The target is an ACT domain-containing protein from Planctomycetia.

Target sequence: MVQFSIFLANRVGKMMELVKWLDEQHVRIAALAVHEASDHAVVRVVTSNANVTRSVLTEQHLTFIESDILVVALDRDHTLSDMCRFVLSAELNIRFTYPLFGWEGGPAAIALAIDDPTMAGQILRRKEFRLLGEADMPSLPV

Starting binder, a nanobody numbered sequentially along its chain: QVQLQESGGGLVQAGGSLRLSCAASGSSISDGAAGWYRQAPGKQREFVAISHEDRPQYAGSVKGRFTISRDNAKNTVYLQMNSLEPEDTAVYYCNVYKNDRFYWGQGTQVTVSA

Here is the predicted structure of the unmutated complex.
């Protein structure tokens, strides 16, 4: 999955505009987290369509970077604590996590930023965790 | 902690070229985003270019003229500036975003004469 990290120097109103622009393109914001880094707000988003998101951000002249991130489905047999235990025992560092917004019929899920996403993905798949992609996320209705 | 030192600024005629360098120390920048901002007198600091995972992004005013690159083995990011215009005159700041923090250099002056 692609995470966008969007650098906002003046965050008042810009975040609402971002949400509106993506809604107009029927792109679901699956996860959103905001943190402050010095004189910028950094808005992290995971969406149902990275290609459209990139086009929107570019057309609006926003500064952003893209990162690979895992989206991990959680359930009774595939818990948050088990996920953490498996990746930490492999000596991988979790950089941060944040929950996904739910959708009807969708699983509980978490975004996982980790040092080696490829290795972490292999480990979690061997432990039968489900990793979500864009095809698993419904777009917003027209 | 990341410490940044810019070099390569100076005076150049319009249409000319300069290459800026930013040497990082204290920590590797290979997993971070490294880039350039500039501030002209009396104006706000503005974005110029950024590179993350060797994927560059440019401000519209410099796209096609400026090229960002990085050498992770030397822990250094570069800005090749071609077809310079007087409007490019500014202090150029190196920037790294890593571990949820922005790190800034002290800046290097670029002056483009007509």
């Amino acid at each position: 999955m692609v995470q966008f990290s969007i650098f906002l120097a003046n965050r008042v109103g810009k975040m609402m505009e971002l949400v509106k622009w993506l809604d107009e393109q029927h792109v679901r914001i699956a996860a959103l987290a905001v943190h402050e880094a010095s004189d910028h707000a950094v808005v992290r988003v995971v969406t149902s369509n990275a290609n459209v998101t990139r086009s929107v951000l570019t057309e609006q002249h926003l500064t952003f970077i893209e990162s690979d991130i895992l989206v991990v489905a959680l359930d009774r047999d595939h818990t948050l604590s088990d996920m953490c235990r498996f990746v930490l025992s492999a000596e991988l560092n979790i950089r941060f996590t944040y929950p996904l917004f739910g959708w009807e019929g969708g699983p509980a899920a978490i975004a996982l930023a980790i040092d080696d996403p490829t290795m972490a993905g292999q480990i979690l798949r061997r432990k039968e965790f489900r990793l979500l992609g864009e095809a698993d996320m419904p777009s917003l209705p027209v | 902690q990341v410490q940044l030192q810019e070099s390569g600024g100076g005076l150049v005629q319009a249409g000319g070229s300069l290459r800026l360098s930013c040497a990082a120390s204290g920590s590797s920048i290979s997993d971070g985003a490294a880039g350039w901002y500039r501030q002209a007198p009396g104006k706000q600091r503005e974005f110029v270019a950024i590179s993350h995972e060797d994927r560059p992004q440019y401000a519209g005013s410099v796209k096609g003229r400026f090229t960002i690159s990085r050498d992770n083995a030397k822990n250094t990011v570069y800005l090749q500036m071609n077809s310079l215009e007087p409007e490019d005159t500014a202090v150029y700041y190196c920037n790294v975003y890593k571990n949820d923090r922005f790190y800034w250099g002290q800046g290097t002056q670029v002056t483009v004469s007509a």

Nothing here is measured in a laboratory: every structure and every effect on binding is a computed prediction.

## Round 1: Y97K

Q: In the binder's CDR3 loop, Tyr97 rests against target Phe7, Val42 and Ile65 and hydrogen-bonds to His35. How would binding shift with Y97K?

A: It would likely weaken greatly, so the starting design remains the parent sequence. The variant has no reliable placement on the target. Lysine probably fails because it puts a flexible, charged chain where a ring covered hydrophobic side chains.

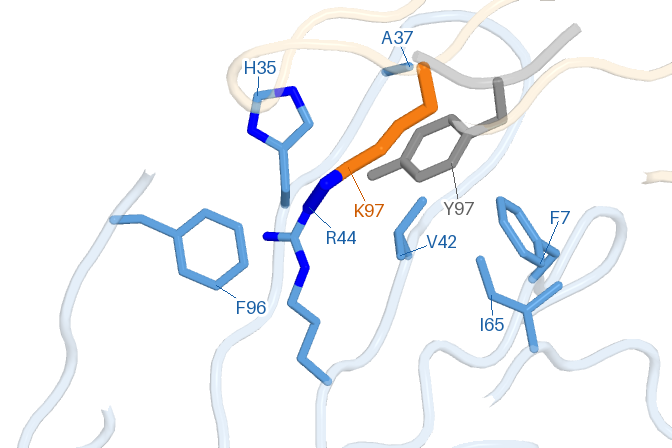
Y97K near target Phe7, Val42 and Ile65, with the old side chain gray, the new one orange and target residues blue. These views use one predicted model apiece and draw its polar contacts as dashes; the text goes by what most predictions agree on, which may be fewer bonds.

## Round 2: I50L and Y97A

Q: Ile50 in the binder's CDR2 and Tyr97 both lean on target Phe7. Tighter or looser binding after I50L with Y97A?

A: Much looser, by prediction, and neither is kept. No dependable bound structure emerges. Losing the tyrosine ring is a plausible cause, though the leucine may contribute.

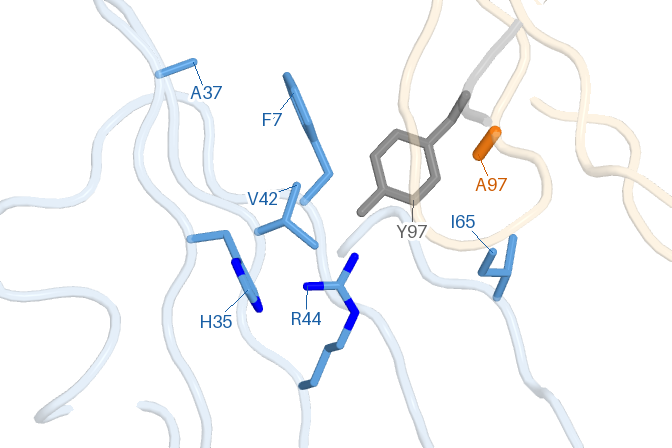
Y97A beside target Phe7, His35, Val42 and Ile65.

## Round 3: D100Y and F102I

Q: In CDR3, Asp100 touches target His35 and forms a salt bridge with Arg44, while binder Phe102 meets target Phe7, Ala37, His40 and Val42. Which direction does affinity move with D100Y and F102I?

A: Predicted affinity moves sharply downward, and the parent sequence stands. The variant's position is uncertain. Giving up a charge pair and a broad aromatic contact together may be too costly.

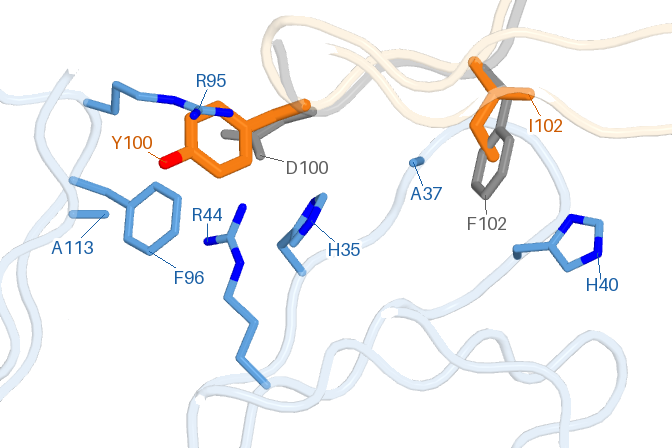
D100Y and F102I laid onto the earlier pose, near target His35, His40 and Arg44.

## Round 4: R55Y and Q57Y

Q: In CDR2, Arg55 has no stable contact, while Gln57 hydrogen-bonds to the backbone of target Leu62 and Phe64. Would R55Y with Q57Y help or hurt the interaction?

A: They are expected to hurt, and are dropped. The complex cannot be modelled with confidence, but a bulky tyrosine may be unable to reproduce glutamine's backbone bonds.

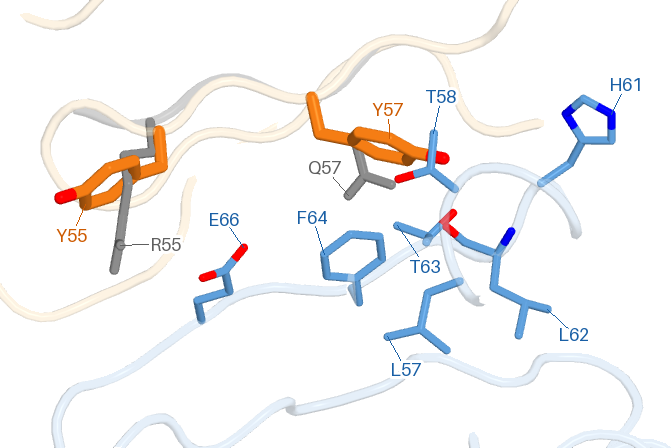
R55Y and Q57Y laid onto the earlier pose, near target Leu62, Thr63 and Phe64.

## Round 5: D100F

Q: Binder Asp100 still pairs with target Arg44 and touches His35. How would binding shift with D100F alone?

A: It would probably not shift, so the parent sequence keeps aspartate. Phe100 lies against target Ser67, Ile69, Arg95, Phe96 and Ala113, and the binder's framework picks up target Ser38 and His40. The new packing seems to offset the lost salt bridge.

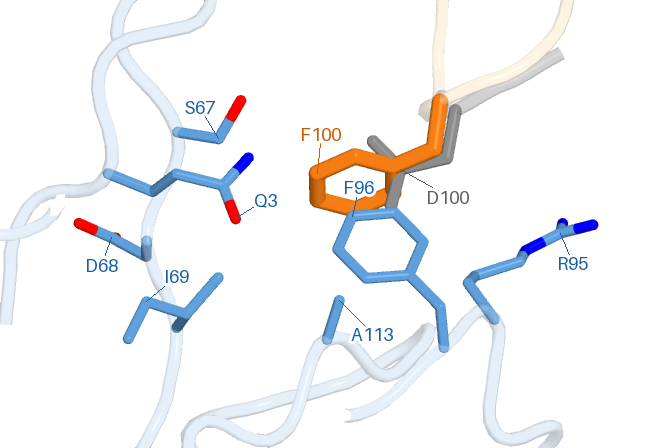
D100F among target Ile69, Arg95 and Phe96, with the old binder laid onto the new pose.

## Round 6: Q57E and F102S

Q: Binder Gln57 holds the target backbone, and Phe102 covers the patch around target Phe7 and Val42. Tighter or looser binding after Q57E with F102S?

A: Neither, really, in the prediction, and the pair is not adopted. Glu57 only grazes target Phe7 and Thr63, and Ser102 finds no lasting partner. Binder Asp100 gains a salt bridge to target Arg95, which may compensate.

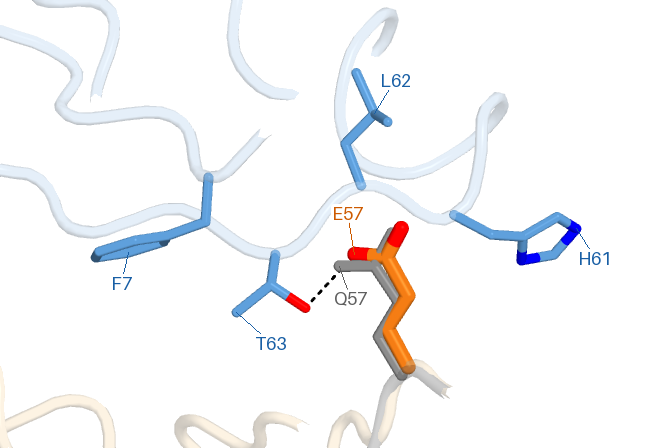
Q57E near target Phe7 and Thr63, with the old binder laid onto the new pose.

## Round 7: P56A and N99D

Q: Neither Pro56 in CDR2 nor Asn99 in CDR3 consistently reaches the target. Which direction does affinity move with P56A and N99D?

A: Upward, as computed, and both enter the parent sequence. Asp99 forms a salt bridge with target Arg95, Ala56 brushes target Thr63, and binder Asp100 adds hydrogen bonds to target Gln3 and Arg44. The new charge pair is a likely reason, though removing proline could also relax CDR2.

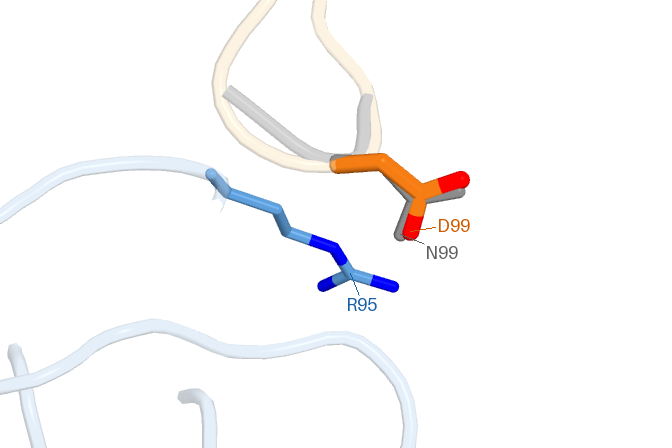
N99D beside target Arg95, with the old binder laid onto the new pose.

## Round 8: D31Q and G32P

Q: Asp31 and Gly32 in CDR1 just skim target Ile65. Would D31Q with G32P help or hurt?

A: Hurt, the prediction says, so both are discarded. Neither new residue holds a contact, and binder Asp100 switches its salt bridge from target Arg44 to Arg95. Replacing flexible glycine with rigid proline may reshape the loop and nudge the binder.

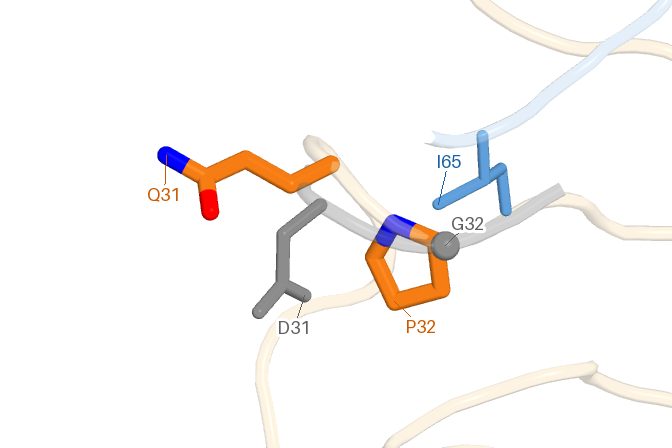
D31Q and G32P beside target Ile65.

## Round 9: D99N and F102L

Q: Binder Asp99 pairs with target Arg95, and Phe102 now sits against target His35, Ala37 and Val42. How would binding shift with D99N and F102L?

A: It would likely weaken, leaving the parent sequence unchanged. Asn99 scarcely reaches Arg95, and Leu102 rests on target His40 instead. A neutral amide cannot keep the salt bridge, but the altered packing may share the blame.

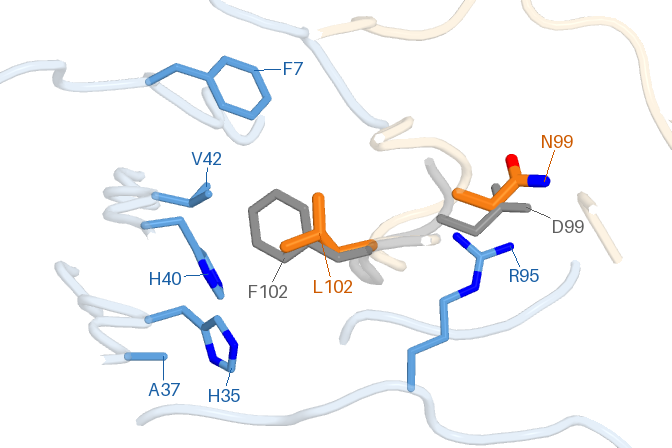
D99N and F102L with target His35, His40, Val42 and Arg95.

## Round 10: H52K and Y97H

Q: His52 in CDR2 touches target Ile65, while binder Tyr97 covers target Phe7 and Val42 and now hydrogen-bonds to Arg44. Tighter or looser binding after H52K with Y97H?

A: Far looser is the expectation, and neither stays. No convincing bound arrangement appears. A charged lysine and a smaller, more polar ring probably suit this hydrophobic surface poorly.

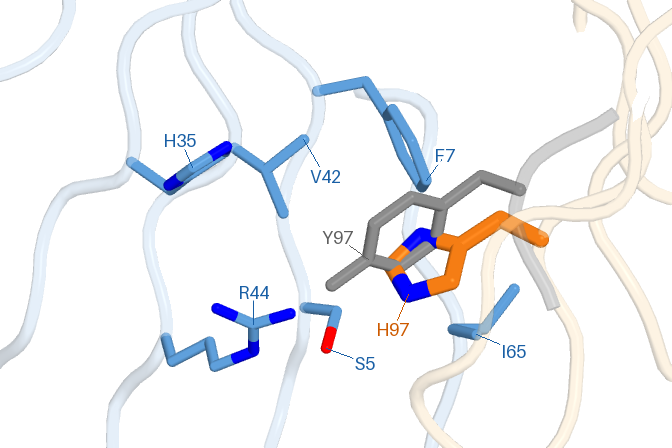
Y97H near target Phe7, Val42, Arg44 and Ile65.

## Round 11: Q57T

Q: In the parent sequence, Gln57 now lies against target Thr63. Which direction does affinity move with Q57T?

A: Modelled affinity moves upward, and the replacement is carried forward. Thr57 hydrogen-bonds to Thr63 through both backbone and side chain, and binder Tyr97 gains a bond to target Ser5, although some packing elsewhere is lost. Threonine's short reach seems to place its hydroxyl well for this target loop.

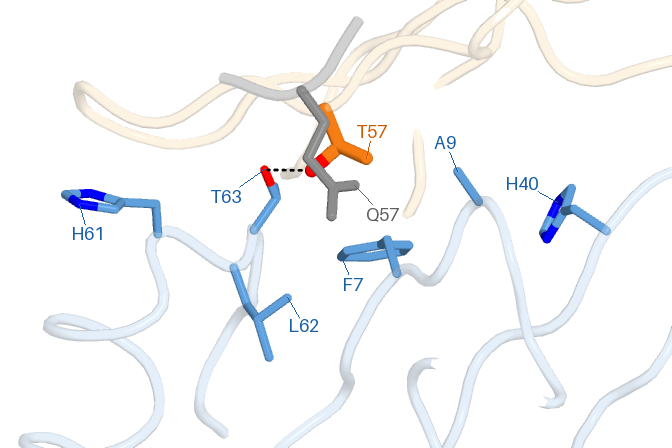
Q57T beside target Phe7, Leu62 and Thr63.

## Round 12: G32Y and F102H

Q: Binder Gly32 lightly touches target Ile65, and Phe102 rests on target His35 and Val42. Would G32Y with F102H help or hurt?

A: They are predicted to help, and both join the parent sequence. Tyr32 still only grazes Ile65, whereas His102 hydrogen-bonds to target Asp39, and binder Arg101 gains a salt bridge to target Asp115. Histidine offers the acidic loop residue a donor that phenylalanine lacks, which may explain the gain, though neither replacement is tested alone.

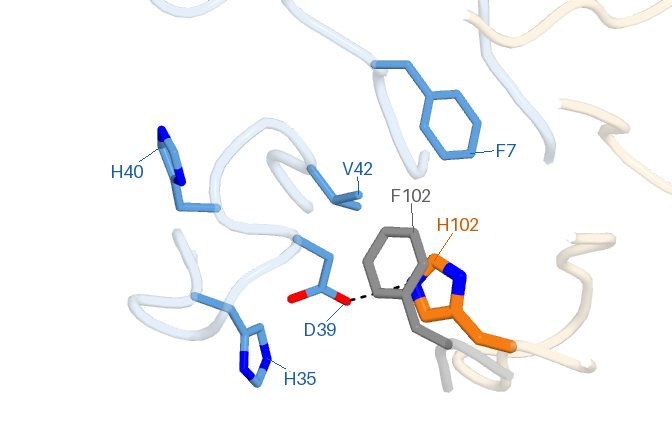
F102H among target His35, Asp39 and Val42.

## Round 13: Y32I and D99E

Q: Binder Tyr32 skims target Ile65, and Asp99 now bonds to target Arg95 through its own backbone. How would binding shift with Y32I and D99E?

A: It would likely weaken a great deal, so the pair is set aside. Ile32 remains marginal. Glu99 touches Arg95 but lies near target Asp115, and binder Tyr97 loses its bond to target Ser5 and its contact with Ile65. The longer acid may bring like charges too close.

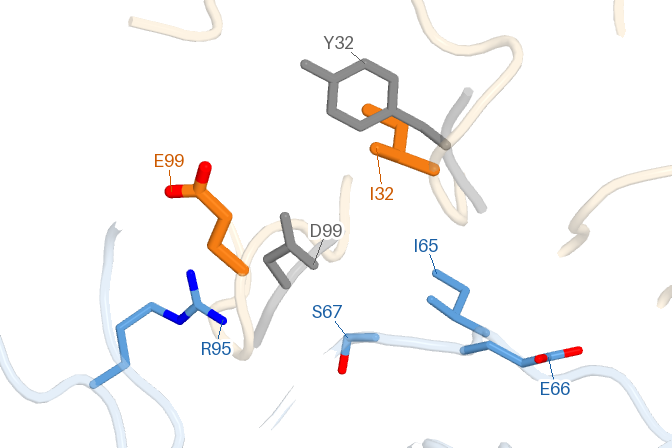
Y32I and D99E with target Ile65 and Arg95.

## Round 14: I50M and Y97A

Q: Binder Ile50 meets target Phe7, while Tyr97 lies across target Ser5, Phe7 and Ile65 and hydrogen-bonds to Ser5 and Arg44. Tighter or looser binding after I50M with Y97A?

A: Much looser, as modelled, and the parent sequence holds. Met50 still reaches Phe7, but Ala97 keeps only a faint touch on Ile65. The missing ring and hydroxyl are the likelier cause.

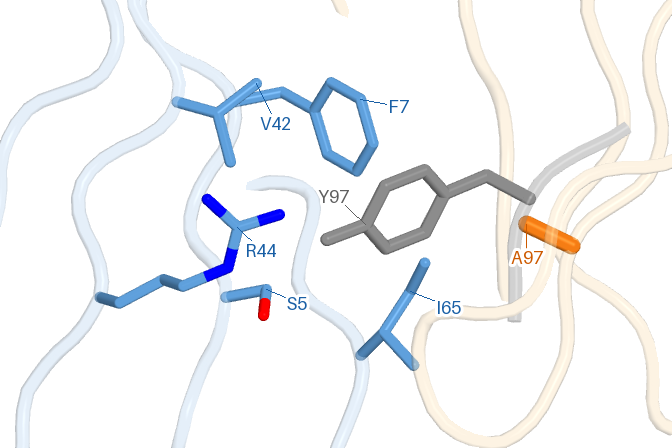
Y97A near target Ser5, Phe7, Arg44 and Ile65.

## Round 15: D31G and I50F

Q: Binder Asp31 brushes target Ile65, and Ile50 presses on target Phe7. Which direction does affinity move with D31G and I50F?

A: Steeply downward, by prediction, and neither is retained. Both positions keep their partners, so local contacts do not explain the drop. The larger ring may displace the binder, which would fit the loss of the salt bridge between its Arg101 and target Asp115.

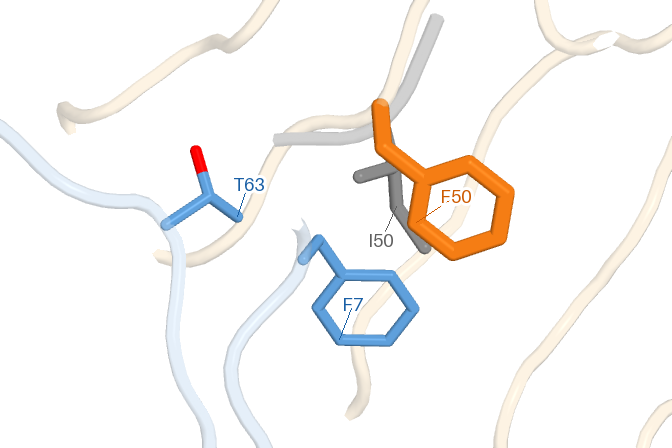
I50F beside target Phe7 and Thr63.

## Round 16: Y97W

Q: Binder Tyr97 combines packing around target Phe7 with hydrogen bonds to Ser5 and Arg44. Would Y97W help or hurt?

A: It is expected to hurt badly, so tyrosine stays. Trp97 covers target Ser5, Phe7, Val42 and Ile65, but the hydrogen bonds vanish, as does some packing elsewhere. An aromatic ring alone seems insufficient: the site apparently favors tyrosine's size and hydroxyl.

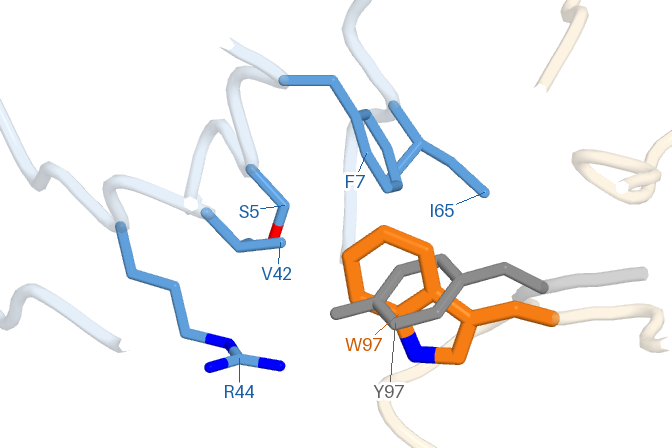
Y97W among target Ser5, Phe7, Val42, Arg44 and Ile65.

## Round 17: T57Q and R101V

Q: Binder Thr57 bonds to target Thr63 and the backbone of Phe7, while Arg101 in CDR3 touches target Arg95 and pairs with Asp115. How would binding shift with T57Q and R101V?

A: It would probably weaken severely, and both are rejected. Gln57 keeps only its backbone bond to Thr63, and Val101 has no regular partner. Lost polar contacts in both loops plausibly add up.

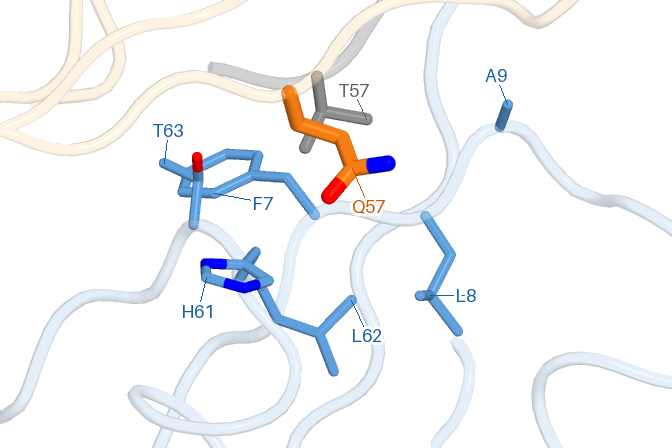
T57Q near target Phe7, Leu62 and Thr63.

## Round 18: D100F and H102D

Q: Binder Asp100 bridges target Arg44 and Arg95, bonds to Gln3 and touches Phe96, while binder His102 bonds to target Asp39. Tighter or looser binding after D100F with H102D?

A: Far looser, as computed, so the parent sequence is unchanged. Phe100 packs broadly around target Phe96 without the salt bridges, and Asp102 loses contact, perhaps repelled by Asp39. D100F alone is neutral in round 5, which points toward H102D, but Asp100 has since gained partners and may matter more.

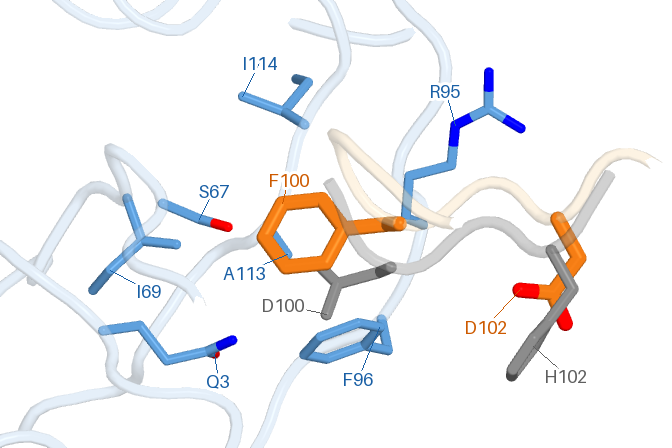
D100F and H102D with target Gln3, Arg95, Phe96 and Ala113.

## The resulting design

The best design overall comes from round 12 and carries G32Y, P56A, Q57T, N99D and F102H. It is predicted to bind far better than the start, with a confidently modelled interface.

Final sequence: QVQLQESGGGLVQAGGSLRLSCAASGSSISDYAAGWYRQAPGKQREFVAISHEDRATYAGSVKGRFTISRDNAKNTVYLQMNSLEPEDTAVYYCNVYKDDRHYWGQGTQVTVSA

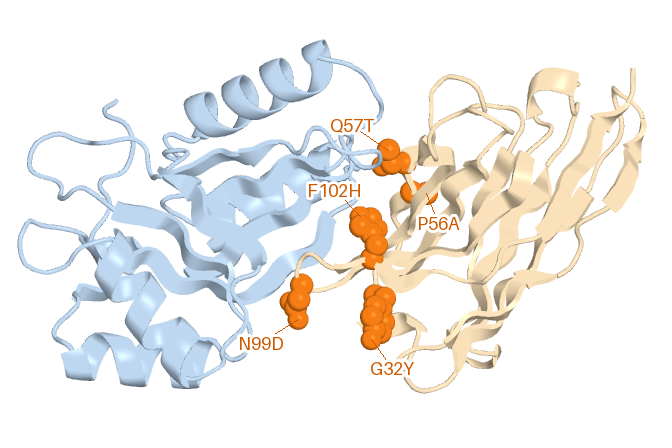
The whole final complex, target pale blue and binder pale orange, with side chains that differ from the start as orange spheres.

## What the target wants

The predictions favor tyrosine at binder position 97, covering Phe7 and Ile65 on the target's strands while hydrogen-bonding to Ser5 and Arg44. Binder Ala33, Ile50 and His52 complete that packing. At position 57 they favor threonine, a short polar partner for target Thr63.

Along CDR3, they favor matched polar groups: aspartates at 99 and 100 facing the target's basic patch of Arg95 and Arg44, arginine at 101 for target Asp115, and histidine at 102 for target Asp39. These preferences rest mostly on paired replacements, and position 100 tolerates phenylalanine in the starting design.

The clearest thing to avoid is replacing Tyr97, even with tryptophan. Paired replacements also argue, less firmly, against proline at 32, large rings at 50 or 57, a longer acid at 99, valine at 101 and a negative charge at 102.